Target, the peptidase M15A C-terminal domain-containing protein from Bacillota (possibly one domain of it): MALKNFTPDEFKCYCGCGLDVCEKLKGFAQNLRDYFGWPLVISSGARCPPVNRAEGGVPDSCHLTGEAFDGYFPGHMNEAVMQHMADFAVGQGIGVIRYPNQLFCHFQVYPRNSITY

Starting binder, a 122-residue nanobody: EVQLQASGGGLVQAGGSLRLSCAASGSTFEIYEVAWYRQSPGKERELVAKSWDVTTLYADSVKGRFTISNDAAKNTVDLQMNSLKPEDTAVYYCNAKVLDLGDPDRTIYSVWGQGTQVTVSS

A model of the two together, with the target as the first chain:
Amino acid sequence: MALKNFTPDEFKCYCGCGLDVCEKLKGFAQNLRDYFGWPLVISSGARCPPVNRAEGGVPDSCHLTGEAFDGYFPGHMNEAVMQHMADFAVGQGIGVIRYPNQLFCHFQVYPRNSITY
Amino acid sequence: EVQLQASGGGLVQAGGSLRLSCAASGSTFEIYEVAWYRQSPGKERELVAKSWDVTTLYADSVKGRFTISNDAAKNTVDLQMNSLKPEDTAVYYCNAKVLDLGDPDRTIYSVWGQGTQVTVSS
Repeated sequence: MALKNFTPDEFKCYCGCGLDVCEKLKGFAQNLRDYFGWPLVISSGARCPPVNRAEGGVPDSCHLTGEAFDGYFPGHMNEAVMQHMADFAVGQGIGVIRYPNQLFCHFQVYPRNSITY
Repeated sequence: EVQLQASGGGLVQAGGSLRLSCAASGSTFEIYEVAWYRQSPGKERELVAKSWDVTTLYADSVKGRFTISNDAAKNTVDLQMNSLKPEDTAVYYCNAKVLDLGDPDRTIYSVWGQGTQVTVSS
């Protein structure tokens, strides 16, 4: 699926291995971008094992299977925006974890209530 | 077009220090995220350090020894590497996530610099 506001490589593991995020989450990323109207940074997409360890990911992270991405809106992140992003994700059946100290959200294929770390 | 230039590599003995610099150039862009990666022969590229907004992230293998920082005098994002080990031997690459201000779709994309070799002898 060609996305309007993302290049094909933005969701891939940055190590160059080719591991990619699934189409469901790419679609969600575009929906999120469309709803808020701000450029969205995909700070981490798919993560192969070395990348996942380097970013502090758990061994069974959804990033390892391309079933998660982390993102944020540069210049707009605060607790209210993160809550709104989480509410939007939950409403679309997307799992979300908010990281208010690091100012980003984790989104995953498997739905869950909004969780804060 | 945004171009990244990584520099500062070299040969150093174990326990020594090096400082890498990543400079961006171009006339119409914003940078939202900078990262340092490294790649050893026969291995895949791995994250070393990443910085965005007020947040930094370090790989466990370098935490406490490496520091990512902004050098306002040189207009660079630097990686200070202390207590270097032979295992740190690699080609180091910088990466940035940028917005071309002339892009009507306001797409954020990644740009990679050419690598700089770091060799740590025992």

The site combines the target's loop residues K4 to T7, E10 and Y14, the stretch from P39 to S43, a helical patch around R53 and E55, and a surface formed by Y72, P74, G75 and N101 to L103. At the start, the nanobody's CDR1 lies against V41, Y72 and P74, its CDR2 reaches S43, Y72 and Q102, and its CDR3 covers N5, F6, E10, P39 and V41. Framework residues meet Y14, C15 and E55. Numbering is sequential along each chain and follows no antibody scheme.

Nothing here is measured in the lab: the structures are computed, and every effect is judged from a prediction of the interface. Each round mutates the best design so far, the reference, and is compared with it.

Round 1 combines E33N in CDR1 with T55I in CDR2, and the predicted effect is stronger binding. N33 gives up the glutamate's hydrogen bond to target Y72 and only grazes the surface. I55 loses the threonine's hydrogen bond to the target's Q102 backbone but packs against both Q102 and L103, a natural neighbour for a nonpolar side chain. Elsewhere, binder Y37 engages target E55 and binder E44 forms a salt bridge with target R53, while binder K50 lets go of the target's S43 backbone. This round cannot divide the credit between the mutations. The double mutant becomes the reference.

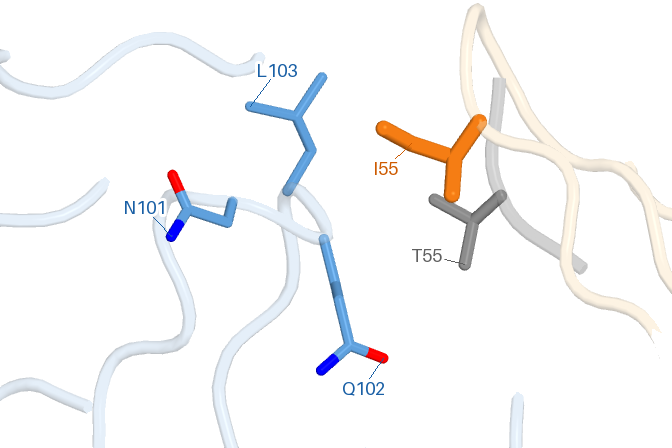
T55I beside target N101, Q102 and L103, with the old side chain in gray, the new one in orange and the target's residues in blue. The close-ups each come from a single predicted structure, whose polar contacts are dashed; the text follows the consensus of the predictions, so the two can differ.

Round 2 makes T107E in CDR3, and the complex is expected to be much less stable. The threonine packs on target N5 and F6, whereas the glutamate keeps only N5. A carboxylate is probably a poor neighbour for the phenyl ring, since it sheds water without finding a charged partner.

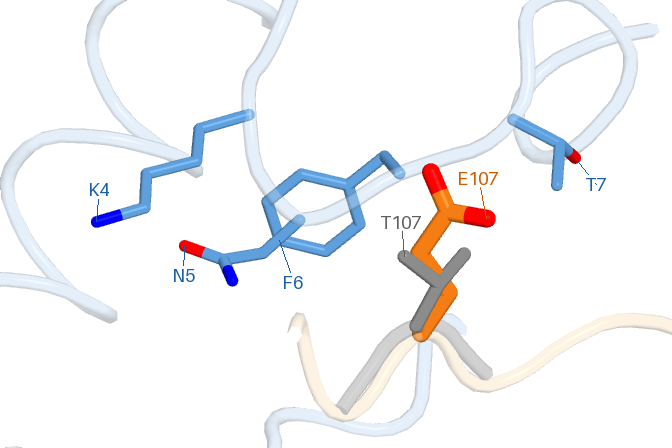
T107E with target K4, N5, F6 and T7.

In round 3, D105T, also in CDR3, yields a binder predicted to match the reference. Packing on target K4 goes, as does binder D53's packing on target Y72, but the hydrogen bond to target N5 survives. That bond uses the binder's backbone, which may be why the side chain matters little. The reference keeps D105.

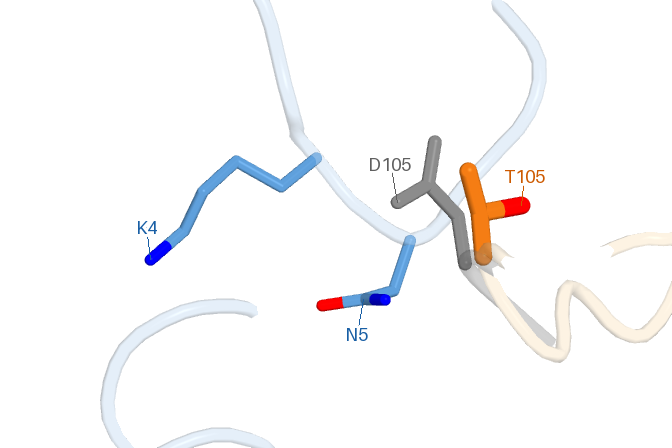
D105T next to target K4 and N5.

Round 4 sets I55L in CDR2 against the reference, and the predicted advantage goes to the reference. Leucine still packs on target Q102 and L103, and CDR3 even gains contacts with target N5, P39 and L40. However, nearby binder D53 loses its hold on target Y72 and the G75 backbone. Moving the side chain's branch point may unsettle the rest of CDR2.

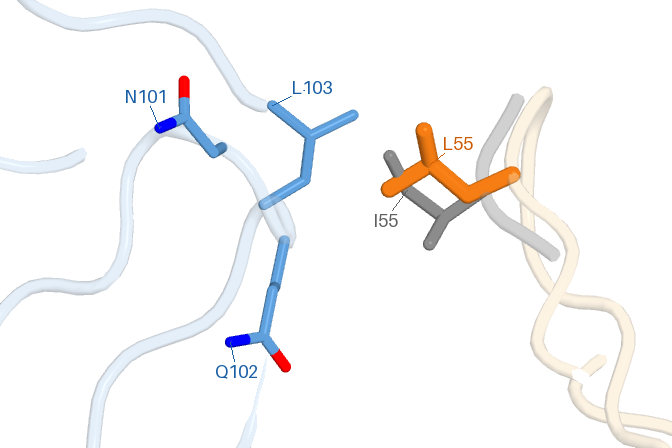
I55L with target N101, Q102 and L103.

With I108R in CDR3, round 5, the nanobody is predicted to bind far worse. The isoleucine rests on target P39 and V41, both nonpolar. The arginine variant cannot be placed reliably on the target, so there are no new contacts to read, but a long, charged side chain is an unlikely match for that patch.

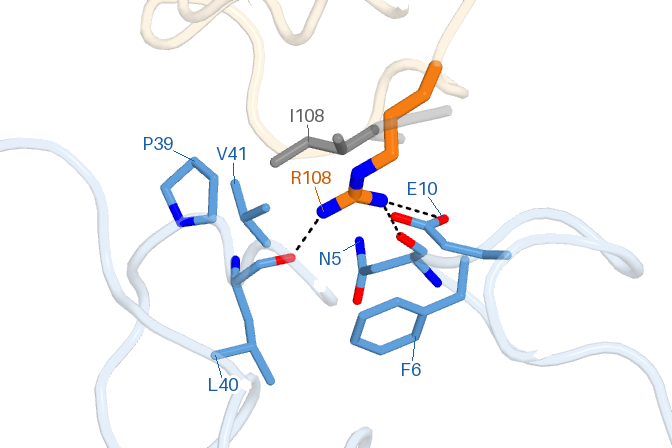
I108R near target E10, P39, L40 and V41.

Round 6 tries I108L, which pushes predicted binding sharply down. Leucine has the size and hydrophobicity of isoleucine, yet the packing on target P39 and V41 gives way to an uncertain pose. Shape seems to count here, perhaps because isoleucine's beta branch fits the patch or steadies the loop.

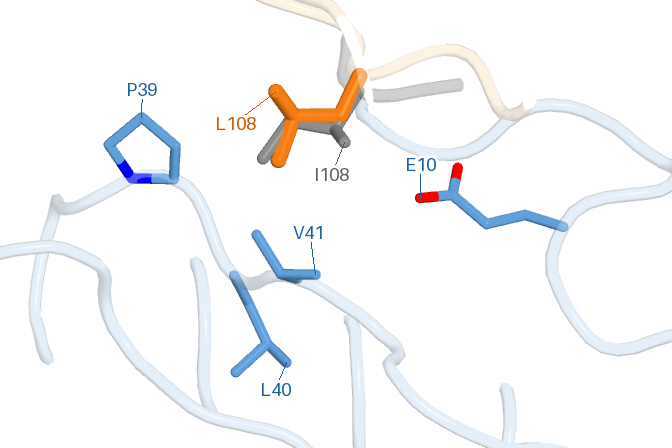
I108L with target E10, P39, L40 and V41.

The computed effect of I108G, in round 7, is much weaker binding. Again no dependable complex emerges. Glycine leaves nothing to cover target P39 and V41 and makes the backbone more flexible, and either could account for the loss.

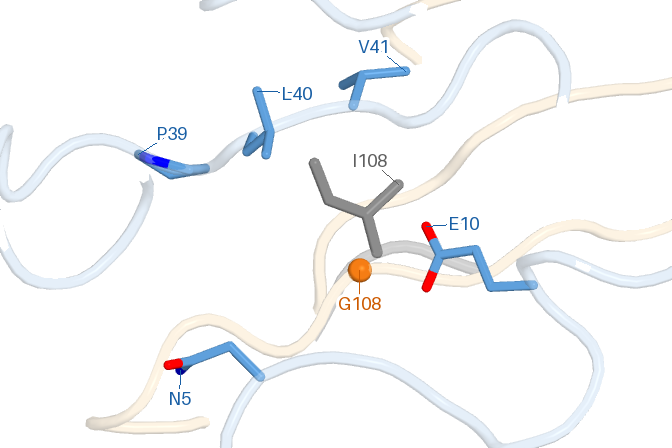
I108G near target N5, P39, L40 and V41.

If the binder acquires I55M, as it does in round 8, the complex is expected to be less stable. Methionine packs on target N101 and Q102 instead of Q102 and L103, and binder Y32 loses its backbone hydrogen bond to target Y72. As with leucine, a nonpolar side chain without the beta branch falls short and a contact elsewhere suffers.

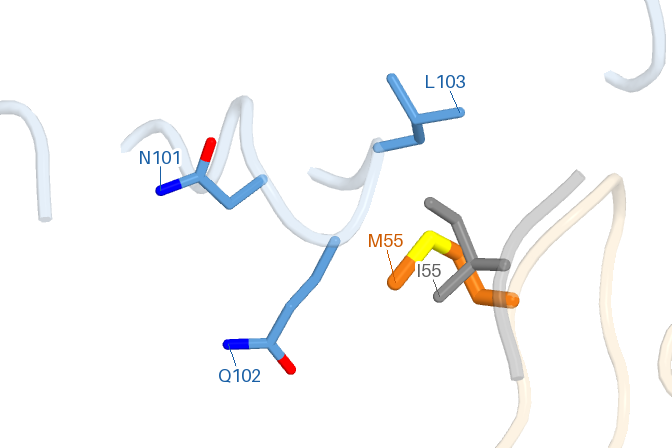
I55M beside target N101, Q102 and L103.

Round 9 pairs K97H and I108Y in CDR3, yielding a far looser binder in the prediction. In the reference, K97 forms a salt bridge with target E10, packs on V41 and hydrogen-bonds to the I42 backbone. Histidine is shorter and mostly neutral, while tyrosine brings a bulky ring to I108's place on P39 and V41. The pose becomes unreliable, and either mutation could be responsible.

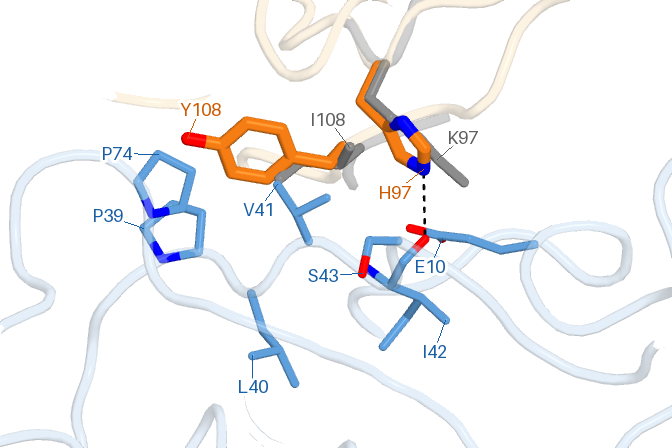
K97H and I108Y with target E10, P39, V41, I42 and S43.

Round 10 compares V54M in CDR2 with the reference, and predicted binding is about level. The valine only brushes target L103, and the methionine makes no lasting contact at all. With apparently little to lose or gain here, V54 stays.

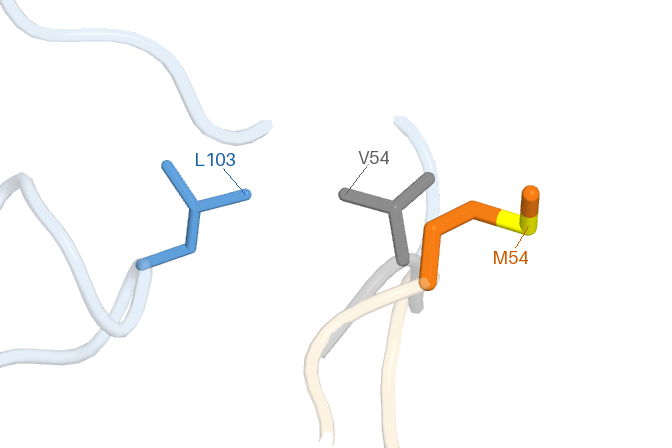
V54M near target L103.

With K97I alone, in round 11, the nanobody is expected to bind worse. Isoleucine keeps the packing on target V41 but can supply neither the salt bridge to E10 nor the hydrogen bond to the I42 backbone. Binder D53 also loses target Y72 and G75. The lysine likely earns its place by offering both a hydrocarbon stem and a charged tip.

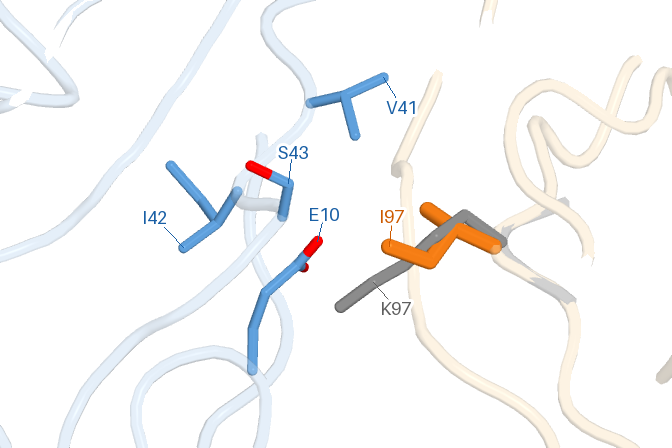
K97I with target E10, V41, I42 and S43.

In round 12, I108N drives modelled binding steeply downward, and the binder has no well-defined position on the target. A polar amide is presumably a poor cover for target P39 and V41, although the leucine result shows that polarity cannot be the whole story at this position.

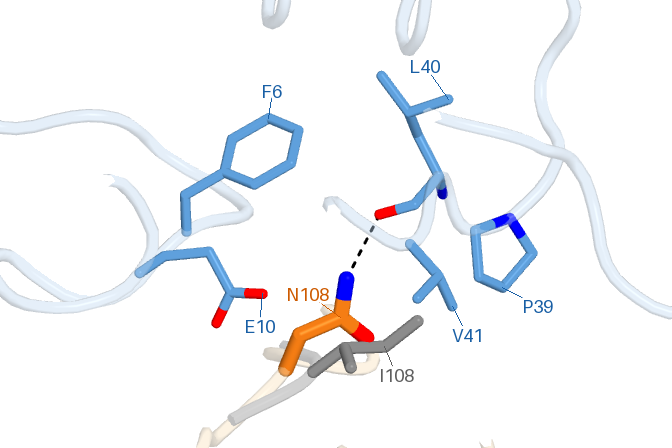
I108N near target F6, P39, L40 and V41.

The predicted effect of W52Q in CDR2, round 13, is that binding is neither stronger nor weaker. Glutamine preserves the tryptophan's packing on target Y72 and its hydrogen bond to the Q102 backbone. Packing on Q102 is lost, along with binder Y32's backbone bond to Y72. A side chain that can reach Y72 and donate a hydrogen bond seems sufficient, even without a ring. The reference retains W52.

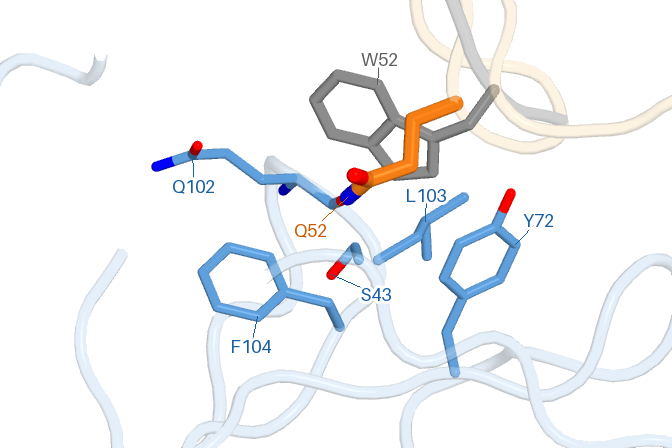
W52Q with target S43, Y72, Q102 and L103.

Given S110K in CDR3, in round 14, the complex is expected to be far less stable. The serine hydrogen-bonds to target E10 through both its backbone and its hydroxyl. A lysine might seem a good partner for that glutamate, but no credible pose results. It is probably too long for such a close approach.

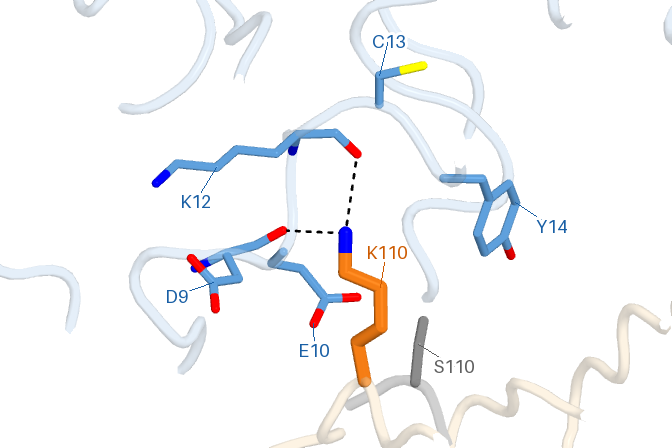
S110K beside target D9, E10, K12 and Y14.

Round 15 applies K50R in CDR2 and K97L in CDR3, giving a much looser binder by prediction. In the reference, K50 forms a salt bridge with target E55, which arginine could in principle keep. Leucine cannot replace K97's polar bonds to target E10 and I42. That fits the K97I result, but the pose is too uncertain to inspect, and the larger loss cannot be assigned to either mutation.

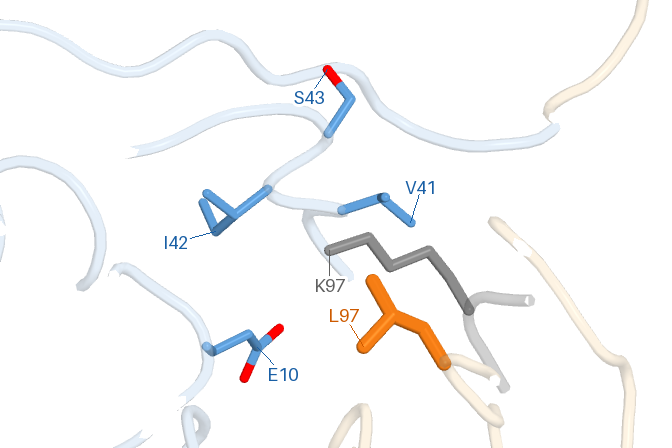
K97L with target E10, V41, I42 and S43.

Round 16 weighs the reversion I55T against the reference, and the predicted advantage lies with the reference. Threonine packs on target Q102 but misses L103. Binder N33 gains packing on target V41, while binder Y32 loses its backbone bond to Y72. Because N33 is present in both designs, this isolates a benefit of I55. Taken with leucine and methionine, it suggests that the position needs both a beta branch and nonpolar bulk.

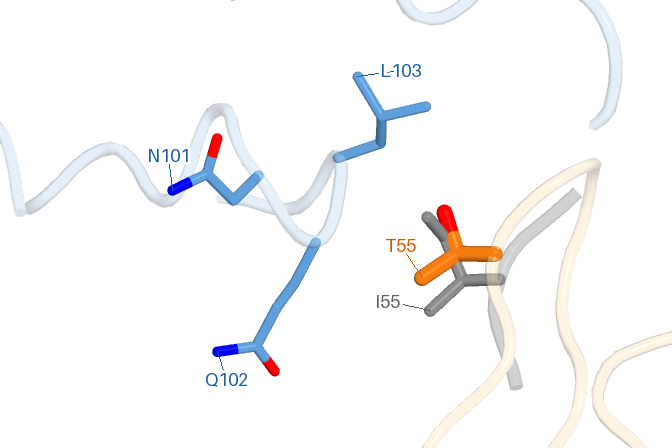
I55T next to target N101, Q102 and L103.

With S110N, in round 17, the nanobody is predicted to bind much worse. Asparagine can donate hydrogen bonds, yet the serine's grip on target E10 is replaced by a complex that cannot be modelled with confidence. Both substitutes are larger than serine, so limited room or a strict bonding geometry is a reasonable inference.

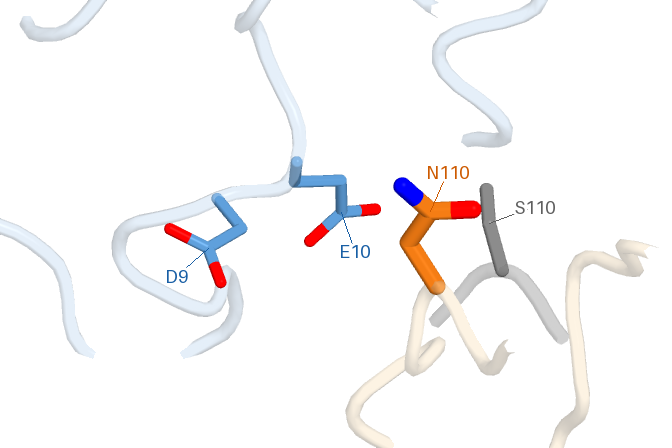
S110N with target D9 and E10.

In round 18, D53E in CDR2 pushes predicted binding upward. The aspartate packs on target Y72 and P74 and hydrogen-bonds to the G75 backbone. Glutamate keeps all of this and also packs on L103. The extra methylene probably adds nonpolar contact while leaving the carboxylate within reach of its partner. This variant becomes the reference.

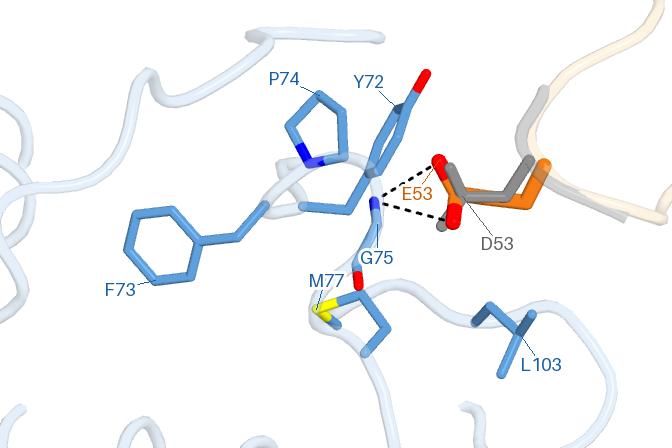
D53E among target Y72, P74, G75 and L103.

The expected effect of T107I in CDR3, round 19, is stronger binding. Isoleucine packs on target N5 and F6 just as threonine does, so the partners alone do not explain the gain. It keeps the beta branch and trades the hydroxyl for hydrocarbon, which plausibly suits F6 and agrees with the poor showing of glutamate here. T107I is carried forward.

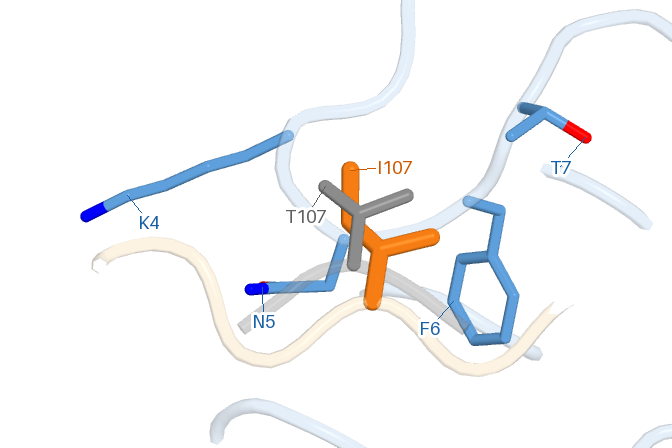
T107I with target K4, N5, F6 and T7.

The best design overall carries E33N, D53E, T55I and T107I. Its interface is modelled with confidence, and it is predicted to bind far better than the starting nanobody.

Final sequence: EVQLQASGGGLVQAGGSLRLSCAASGSTFEIYNVAWYRQSPGKERELVAKSWEVITLYADSVKGRFTISNDAAKNTVDLQMNSLKPEDTAVYYCNAKVLDLGDPDRIIYSVWGQGTQVTVSS

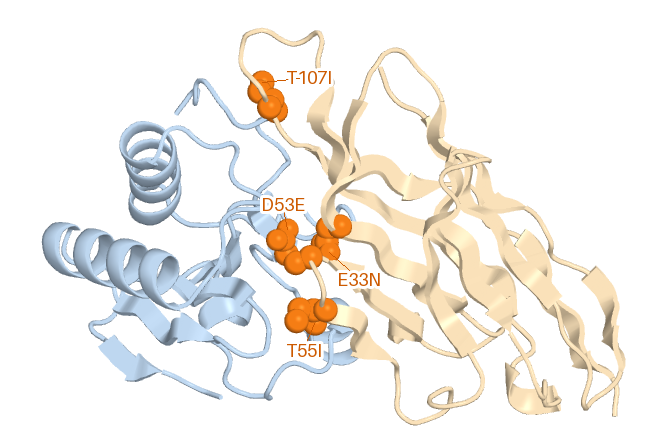
The whole final complex, with the target in pale blue, the binder in pale orange and the side chains that differ from the start as orange spheres.

For this target, the predictions favor a CDR3 that covers the nonpolar patches closely and holds E10 with polar groups. That means isoleucine at binder position 108 on target P39 and V41, and another at 107 against N5 and F6. Target E10 is best served by a small serine at 110 and a lysine at 97, which also reaches the I42 backbone. In CDR2, they favor isoleucine at 55 against target Q102 and L103, and glutamate at 53, long enough to touch L103 while bonding to the G75 backbone.

Binder positions 52, 54 and 105 each tolerate the substitute tried, without gain. The separate value of N33 is unknown, as is that of K50's salt bridge with target E55 and of the contacts made by Y32 and the framework. The predictions argue against a carboxylate at 107, larger side chains at 110, removing the charge at 97 and replacing I108. They also warn against treating hydrophobic residues as interchangeable, since leucine falls short of isoleucine at both 55 and 108.